The target is a response regulator receiver domain-containing protein from Algoriphagus, and the sequence used here may cover just one domain of it. Receiver domains typically act as phosphorylation-controlled switches in bacterial signalling.

Target sequence: MKIKLLIIDDDKVSLLIAEKFLIVSGIKKIVQEILIFNKPIDALKLLFAAEDNDEMCQLWILLDINMPKISGWDFLNRVESVDLKKDVKVIMLTSSISEEDKNRAASYNSVYGYISKPLDMDKCNEIKQIILNSENGI

The site spans helices and the loops beside them. One helical stretch of the target presents the hydrophobic I41, L44 and F48 together with the charged D42 and K45. Another presents D74, R78 and S81, while nearby loops add A49, K69, I70 and V82.

The binder is a nanobody of 118 residues, which starts as: QVQLVESGGGLVQAGGSLRLSCAASGSVTGILLMGWYRQAPGKQRDFLAVIDDDGDPLYADSVKGRFTISRDNAKNTAYLQMNSLKVEDTAVYYCAASLLDDPNAQYWGQGTQVTVSS

Modelled complex:
């Protein structure tokens, strides 16, 4: 199984920090590719293009909520589309600590976790465990 | 609901050019992405190009340099300029669109035949 990890956040500094912490955490032992997207539309174009593609690819997405034009909620609604044939799993990675946002995220079938920023090594290990548990059927 | 109608297909000699159009009608507010696919007989549907509402495109490697996607947001229309056509470009060409506000929606046109003769 090939796993691609997408990180979507409109804040370029947050993206670079997240990528750095995740690489240092050893996440590349679990995922084969890390892709960063400063604009959620570019990730949506990838999903649009990939509709009929690789058979053995699992997508994991670290997703910010508060982004201009296309929010994390807008993105989640697209991921849950019945026309999307690629298996996509999402972990929220966001500054919001509100119970309302946590409860809303939990209502999506594609959401497997909710992690607050800033990212640190403990949170990276939590992300790795979420991915490992889902991929091992736990 | 959004309806997509493709036009501009037909018969063309190898080396020639065609311009496809995809006009969107109905509830067209919030069309985020418009794109093109094709399907040859007995083949899987292939992605060709997609363009966002800012006019930024993404192309399949197989058509880079030969095909150009563009869009006119005022007309809710996407275009595919196809140059240097080859016999292997023969297929039914489909338009697709995605809306921001409709979580179930990738909309498809009925397709237009392009036939490239040698």
């Amino acid at each position: 199984m090939k796993i691609k990890l997408l990180i979507i956040d409109d804040d370029k500094v947050s993206l670079l920090i997240a990528e750095k912490f995740l690489i240092v955490s050893g996440i590349k032992k679990i995922v084969q590719e890390i892709l960063i997207f400063n604009k959620p539309i570019d990730a949506l174009k990838l999903l649009f293009a990939a509709e009929d593609n690789d058979e053995m690819c699992q997508l994991w997405i670290l997703l910010d909520i508060n982004m201009p034009k296309i929010s994390g909620w807008d993105f989640l609604n697209r991921v849950e589309s019945v026309d999307l044939k690629k298996d996509v799993k999402v972990i929220m990675l966001t500054s919001s600590i509100s119970e309302e946002d946590k409860n809303r995220a939990a209502s999506y079938n594609s959401v497997y976790g909710y992690i607050s920023k800033p990212l640190d090594m403990d949170k990276c290990n939590e992300i790795k465990q979420i991915i490992l548990n889902s991929e091992n059927g736990i | 609901q959004v309806q997509l109608v493709e036009s501009g297909g037909g018969l063309v000699q190898a080396g020639g050019s065609l311009r496809l159009s995809c006009a969107a009608s109905g509830s067209v507010t919030g069309i985020l992405l418009m794109g093109w696919y094709r399907q040859a007989p007995g083949k899987q549907r292939d992605f060709l190009a997609v363009i966002d509402d800012d006019g930024d495109p993404l192309y399949a490697d197989s058509v880079k340099g030969r095909f150009t996607i563009s869009r006119d947001n005022a007309k809710n229309t996407a275009y595919l300029q196809m140059n240097s056509l080859k016999v292997e470009d023969t297929a039914v060409y489909y338009c697709a669109a995605s809306l921001l506000d409709d979580p179930n929606a990738q909309y498809w046109g009925q397709g237009t035949q392009v036939t490239v003769s040698s």

At the outset, the binder's CDR1 lays L32 and L33 on the hydrophobic patch, and the aspartates of CDR2 pair with target K45 and K69. CDR3 rests against target F48 and forms backbone hydrogen bonds with R78 and S81, and framework residues Y37 and F47 also meet F48. All structures and binding outcomes described here are computational predictions, and none comes from an assay. Each trial modifies the reference, meaning the best design so far, and is judged against it.

Trial 1 is D52L/P103L. Binder D52 lies against target I41 and forms a salt bridge with K45, though it also sits near the like charge of D42. P103 has a backbone hydrogen bond with target S81. Predicted affinity decreases sharply, and the variant cannot be placed reliably on the target. Losing the salt bridge may cost more than relieving the repulsion saves, but removing a proline could also loosen CDR3.

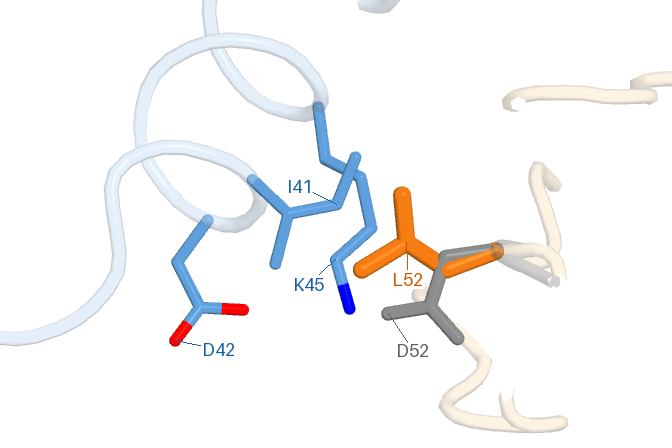
D52L is laid onto the earlier pose beside target I41, D42 and K45, with the old side chain gray, the new one orange and target residues blue. The close-ups each come from a single predicted structure, whose polar contacts are dashed; the text counts only contacts that most of the models share.

Trial 2 tries L33E/S98D/N104L. Binder L33 nestles among target I41, L44, K45 and F48, S98 rests on F48, and N104 grazes S81. The result is a large predicted loss, with no dependable binding geometry. Two new carboxylates beside a hydrophobic patch would be costly to strip of water, which is a plausible cause, although no substitution is tested alone.

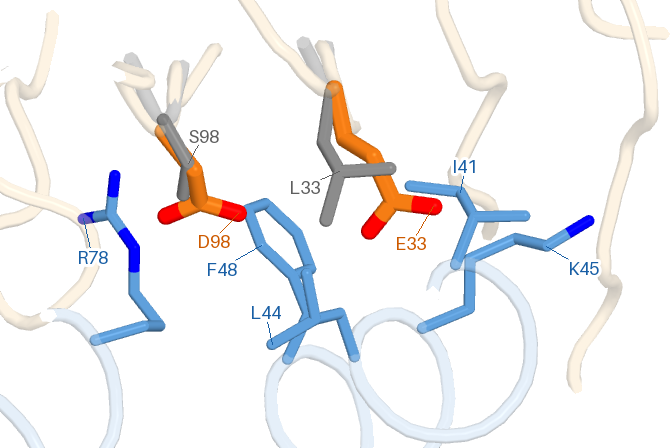
L33E and S98D are overlaid on the earlier pose near target I41, L44, K45, F48 and R78.

In trial 3, L33E/L99D, the same change at the hydrophobic patch is paired with one at binder L99, which has a backbone hydrogen bond with target R78. The pair is predicted to destabilize the complex greatly, and its contacts are too uncertain to read. L33E is common to this trial and the last, which suggests that position 33 needs a nonpolar side chain without proving it.

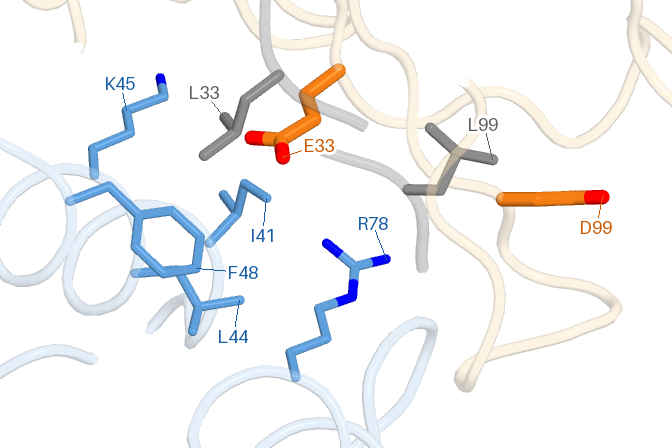
L33E and L99D are shown with target I41, L44, K45, F48 and R78.

Trial 4 makes the single substitution L100F in CDR3, where the leucine only brushes target K69, I70, D74 and R78. Predicted affinity is essentially unchanged, so the starting design remains the reference. The phenylalanine leans on K69 and has a backbone hydrogen bond with R78, and binder P103 now packs against R78 too. However, binder A105 loses its hydrogen bond to that arginine, so the gains and the loss may simply cancel.

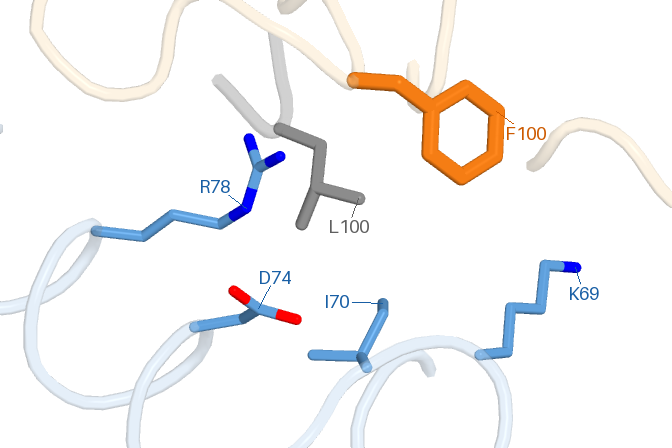
L100F is shown among target K69, I70, D74 and R78.

Trial 5 introduces V50K/A105Q. Binder V50 in CDR2 touches target K45 and F48, while A105 in CDR3 has its backbone hydrogen bond with R78. The predicted effect is strongly negative, and no convincing bound arrangement emerges. A lysine at 50 would bring a long, positive side chain next to target K45, a likely problem, though the glutamine's share is unknown.

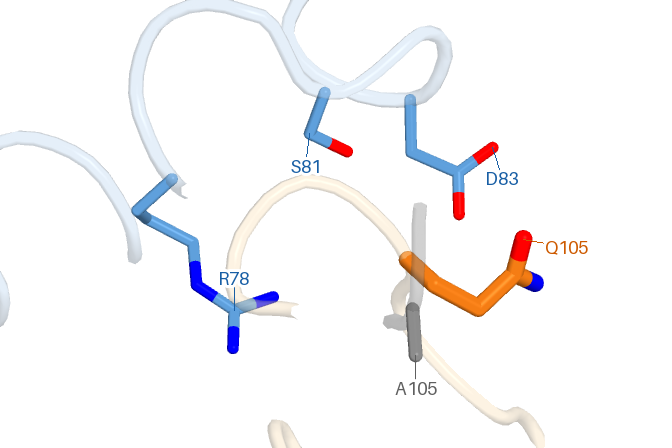
A105Q is superimposed on the earlier pose with target R78, S81 and D83.

Trial 6 combines L32I/L100E. Binder L32 contacts target I41 and I70, and L100 sits loosely near K69, I70, D74 and R78. Predicted affinity falls steeply, leaving the binder's position unresolved. Isoleucine branches closer to the backbone than leucine and may fit less well, or the glutamate may be unwelcome near target I70 and D74.

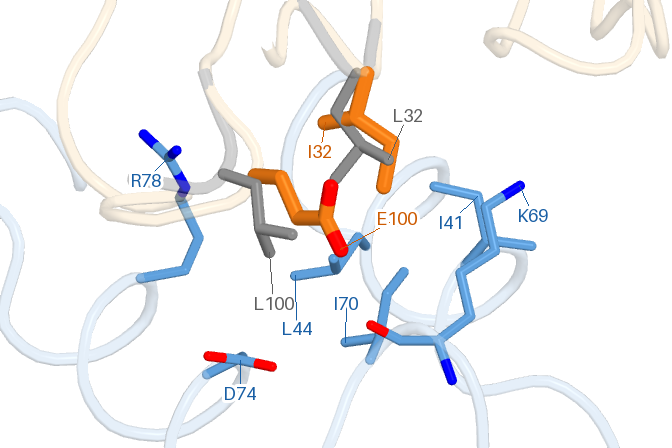
L32I and L100E are placed on the earlier pose with target I41, L44, K69, I70, D74 and R78.

Trial 7 changes three CDR3 residues with A96L/L100P/N104F. Binder A96 sits against target F48, whereas L100 and N104 make only glancing contacts, the latter with S81. A large predicted loss follows, without a trustworthy model of the complex. Leucine could crowd the space beside F48 and proline could distort the loop, but neither effect can be separated from that of the new aromatic ring.

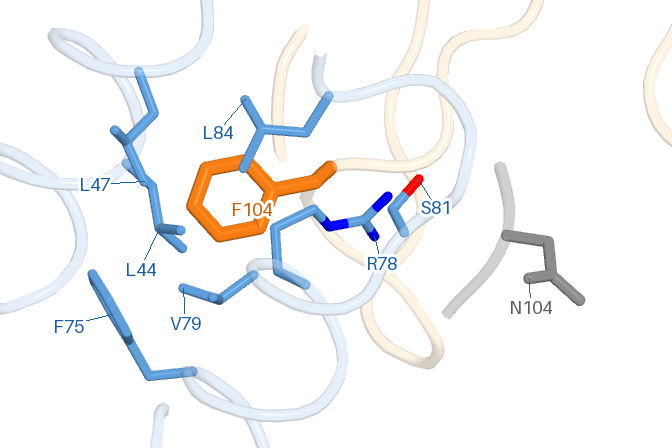
N104F is laid onto the earlier pose near target residues including L44, F75, R78 and S81.

Trial 8 is V50F/N104M, replacing the binder valine that meets target K45 and F48 and the asparagine that skims S81. This is predicted to destabilize the complex severely, and no clear docking arrangement remains. Phenylalanine keeps position 50 hydrophobic, so if that substitution is responsible, its bulk is the likely reason.

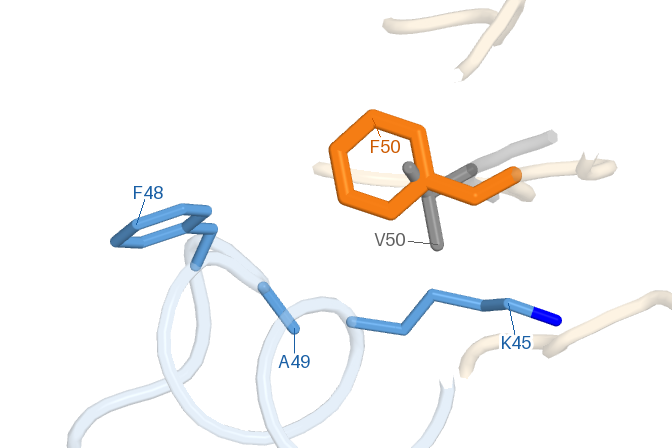
V50F is shown beside target K45, F48 and A49.

Trial 9 tests A105P alone, at the CDR3 alanine that has a backbone hydrogen bond with target R78. Predicted affinity increases, and this variant becomes the reference. The proline keeps the hydrogen bond and adds packing against target V82, although binder L99 loses its own bond to R78. The ring probably helps by covering more nonpolar surface, and it may also hold the loop closer to its bound shape.

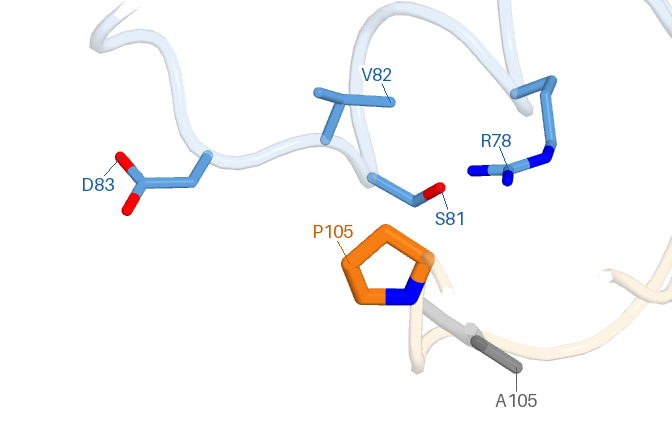
A105P is shown with target R78, S81, V82 and D83.

Trial 10 adds G35S/S98W/D102N to the design carrying A105P. Here binder S98 both touches target F48 and hydrogen bonds to R78, while G35 and D102 lie at the fringes of F48 and S81, respectively. The predicted effect is heavily negative, and the new contacts cannot be assigned with confidence. Tryptophan may be too large to fit between F48 and R78, and even a serine could be awkward where glycine had no side chain.

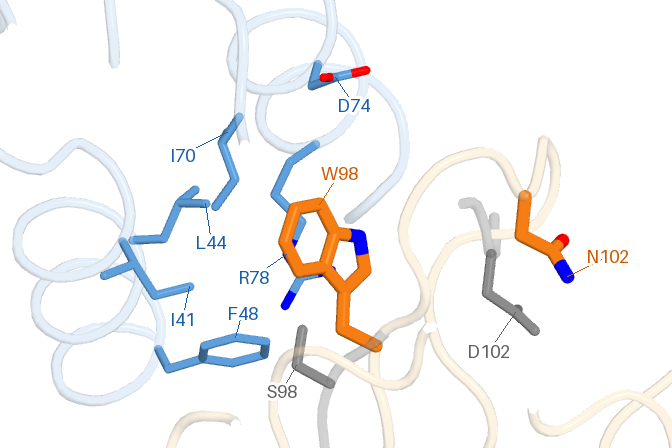
S98W and D102N are shown with target residues including L44, F48, D74 and R78.

Trial 11 makes V50I/A97L. Binder V50 lies against target K45 and F48, and A97 has only marginal contact with F48. Predicted affinity decreases greatly, with no reliable placement of the binder. Both substitutions add bulk, which might disturb the interface or the nanobody's own packing. All three replacements of V50 have accompanied large losses, but each came with another substitution.

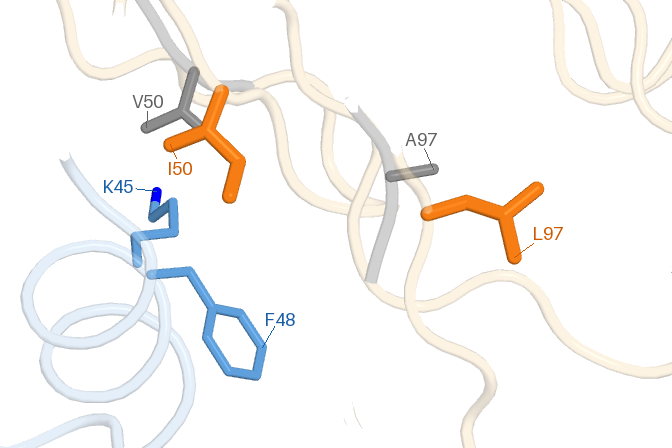
V50I and A97L are shown near target K45 and F48.

Trial 12 is D101N, at a CDR3 aspartate that sits close to the like charge of target D74. The predicted effect is neutral, and the substitution is not kept. The asparagine removes the charge opposition and makes only faint contact with target D74 and N77. Perhaps water already screens the repulsion, leaving little to gain.

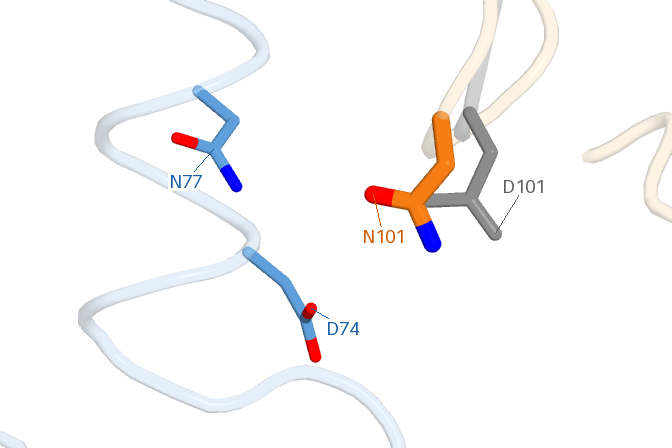
D101N is shown next to target D74 and N77.

Trial 13 brings in D54E/S98E. Binder D54 forms a salt bridge with target K69, and S98 touches F48 while hydrogen bonding to R78. The outcome is a predicted gain, so both substitutions join A105P in the reference. E98 packs against F48 and R78 and forms a salt bridge with the arginine, whereas E54 only grazes target K39 and K69. Binder P105 trades its hydrogen bond with R78 for packing, D56 loses a salt bridge to target K39, and Q106 leaves F48. The new charge pair at 98 seems the likeliest source of the gain.

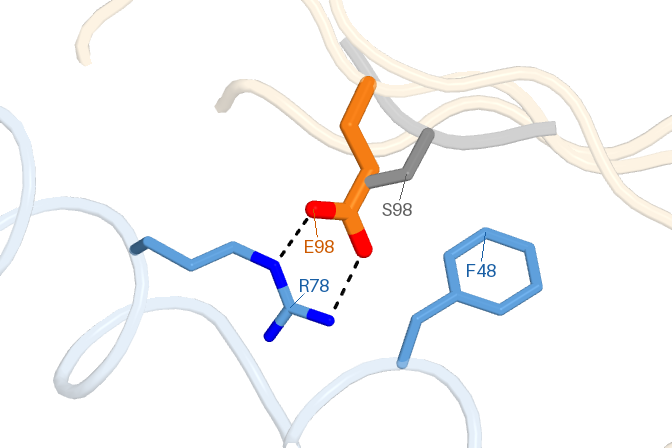
S98E is shown with target F48 and R78.

Trial 14 reverses a charge with E98R, replacing the binder glutamate that lies against target F48 and pairs with R78. Predicted affinity drops sharply. The new arginine still touches F48, but the salt bridge is gone and neither it nor binder P105 packs against R78. Backbone hydrogen bonds from binder L99 and D102 to R78 appear, and D56 regains its bridge to target K39, without making up the difference. This single substitution shows that position 98 matters, most likely because a negative charge complements R78 and a positive one repels it.

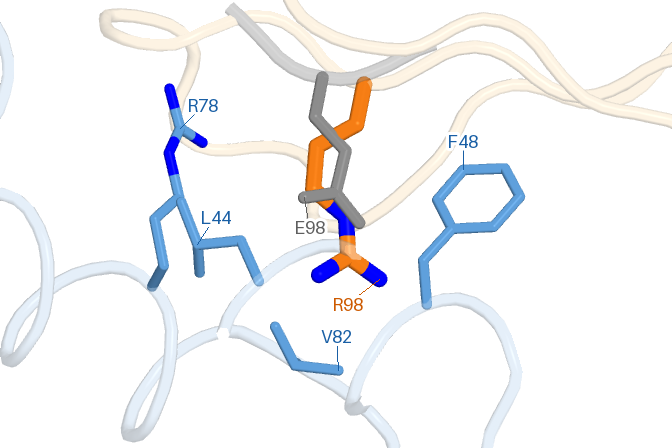
E98R is shown among target L44, F48, R78 and V82.

Trial 15 tries D52E/E98A, changing the binder residues that form salt bridges with target K45 and R78, respectively. The predicted loss is large. E52 keeps the same kinds of contact as the aspartate, while A98 touches F48 but no longer engages R78. Binder P105 also comes off R78, F47 comes off target F48, and D56 gains a bridge to K45 while nearing the like charge of D42. The missing acid at 98 fits the previous trial, although the longer side chain at 52 may contribute.

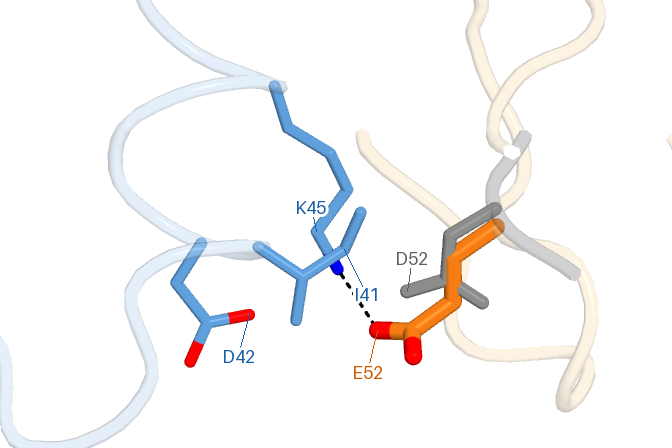
D52E is shown beside target I41, D42 and K45.

Trial 16 is A96S/E98D/N104Q. Binder A96 contacts target F48, E98 engages both F48 and R78, and N104 lightly touches S81. The combination is predicted to stabilize the complex and becomes the reference. D98 preserves the packing and the salt bridge, and binder L99 and L100 gain backbone hydrogen bonds with R78. S96 and Q104 make no persistent target contact, binder L33 loses its packing with L44, and Y37 and V50 lose theirs with F48. The shorter acid may draw the loop around R78, though credit cannot be divided among the three substitutions. Aspartate at 98 also appeared in trial 2, so that loss probably arose from its companions or the different background.

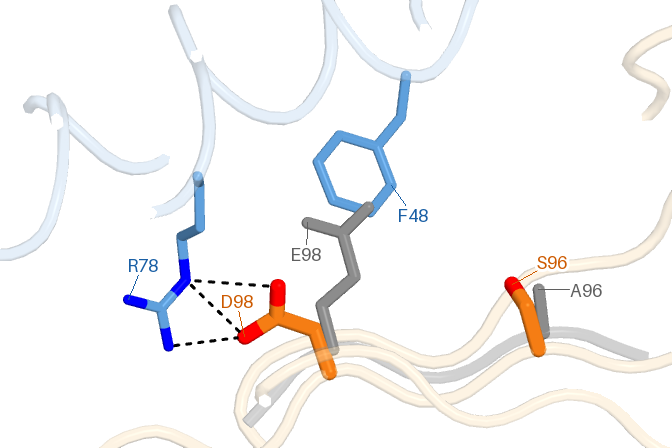
E98D and A96S are shown with target F48 and R78.

The best design overall is the one from trial 16. It carries D54E/A96S/S98D/N104Q/A105P relative to the start, with a large predicted gain in affinity and a confidently modelled interface.

Final sequence: QVQLVESGGGLVQAGGSLRLSCAASGSVTGILLMGWYRQAPGKQRDFLAVIDDEGDPLYADSVKGRFTISRDNAKNTAYLQMNSLKVEDTAVYYCSADLLDDPQPQYWGQGTQVTVSS

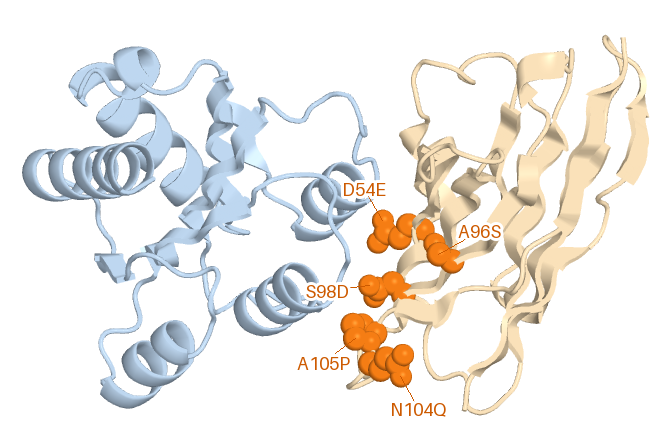
The whole final complex is shown with the target pale blue, the binder pale orange and the side chains that differ from the start as orange spheres.

The predictions favor a binder that surrounds target R78. The clearest preference is for an acid at binder position 98, where aspartate or glutamate can pair with the arginine while resting on F48. Proline at 105 helps in its own right, and positions 99 and 100 supply backbone hydrogen bonds. Across the rest of the site, the favored designs keep leucines at 32 and 33 against target I41, I70 and F48, a compact valine at 50, and aspartates at 52 and 53 facing target K45 and K69. Support for those positions is less direct, because it comes from retained contacts and combined substitutions.

The predictions argue most directly against a positive charge at binder position 98. More tentatively, they disfavor charge at 33 or 50, loss of the acid at 52, and extra bulk at 50 or 96 through 98, close to target F48. An aromatic ring at 100 or a neutral amide at 101 brings no predicted benefit on its own.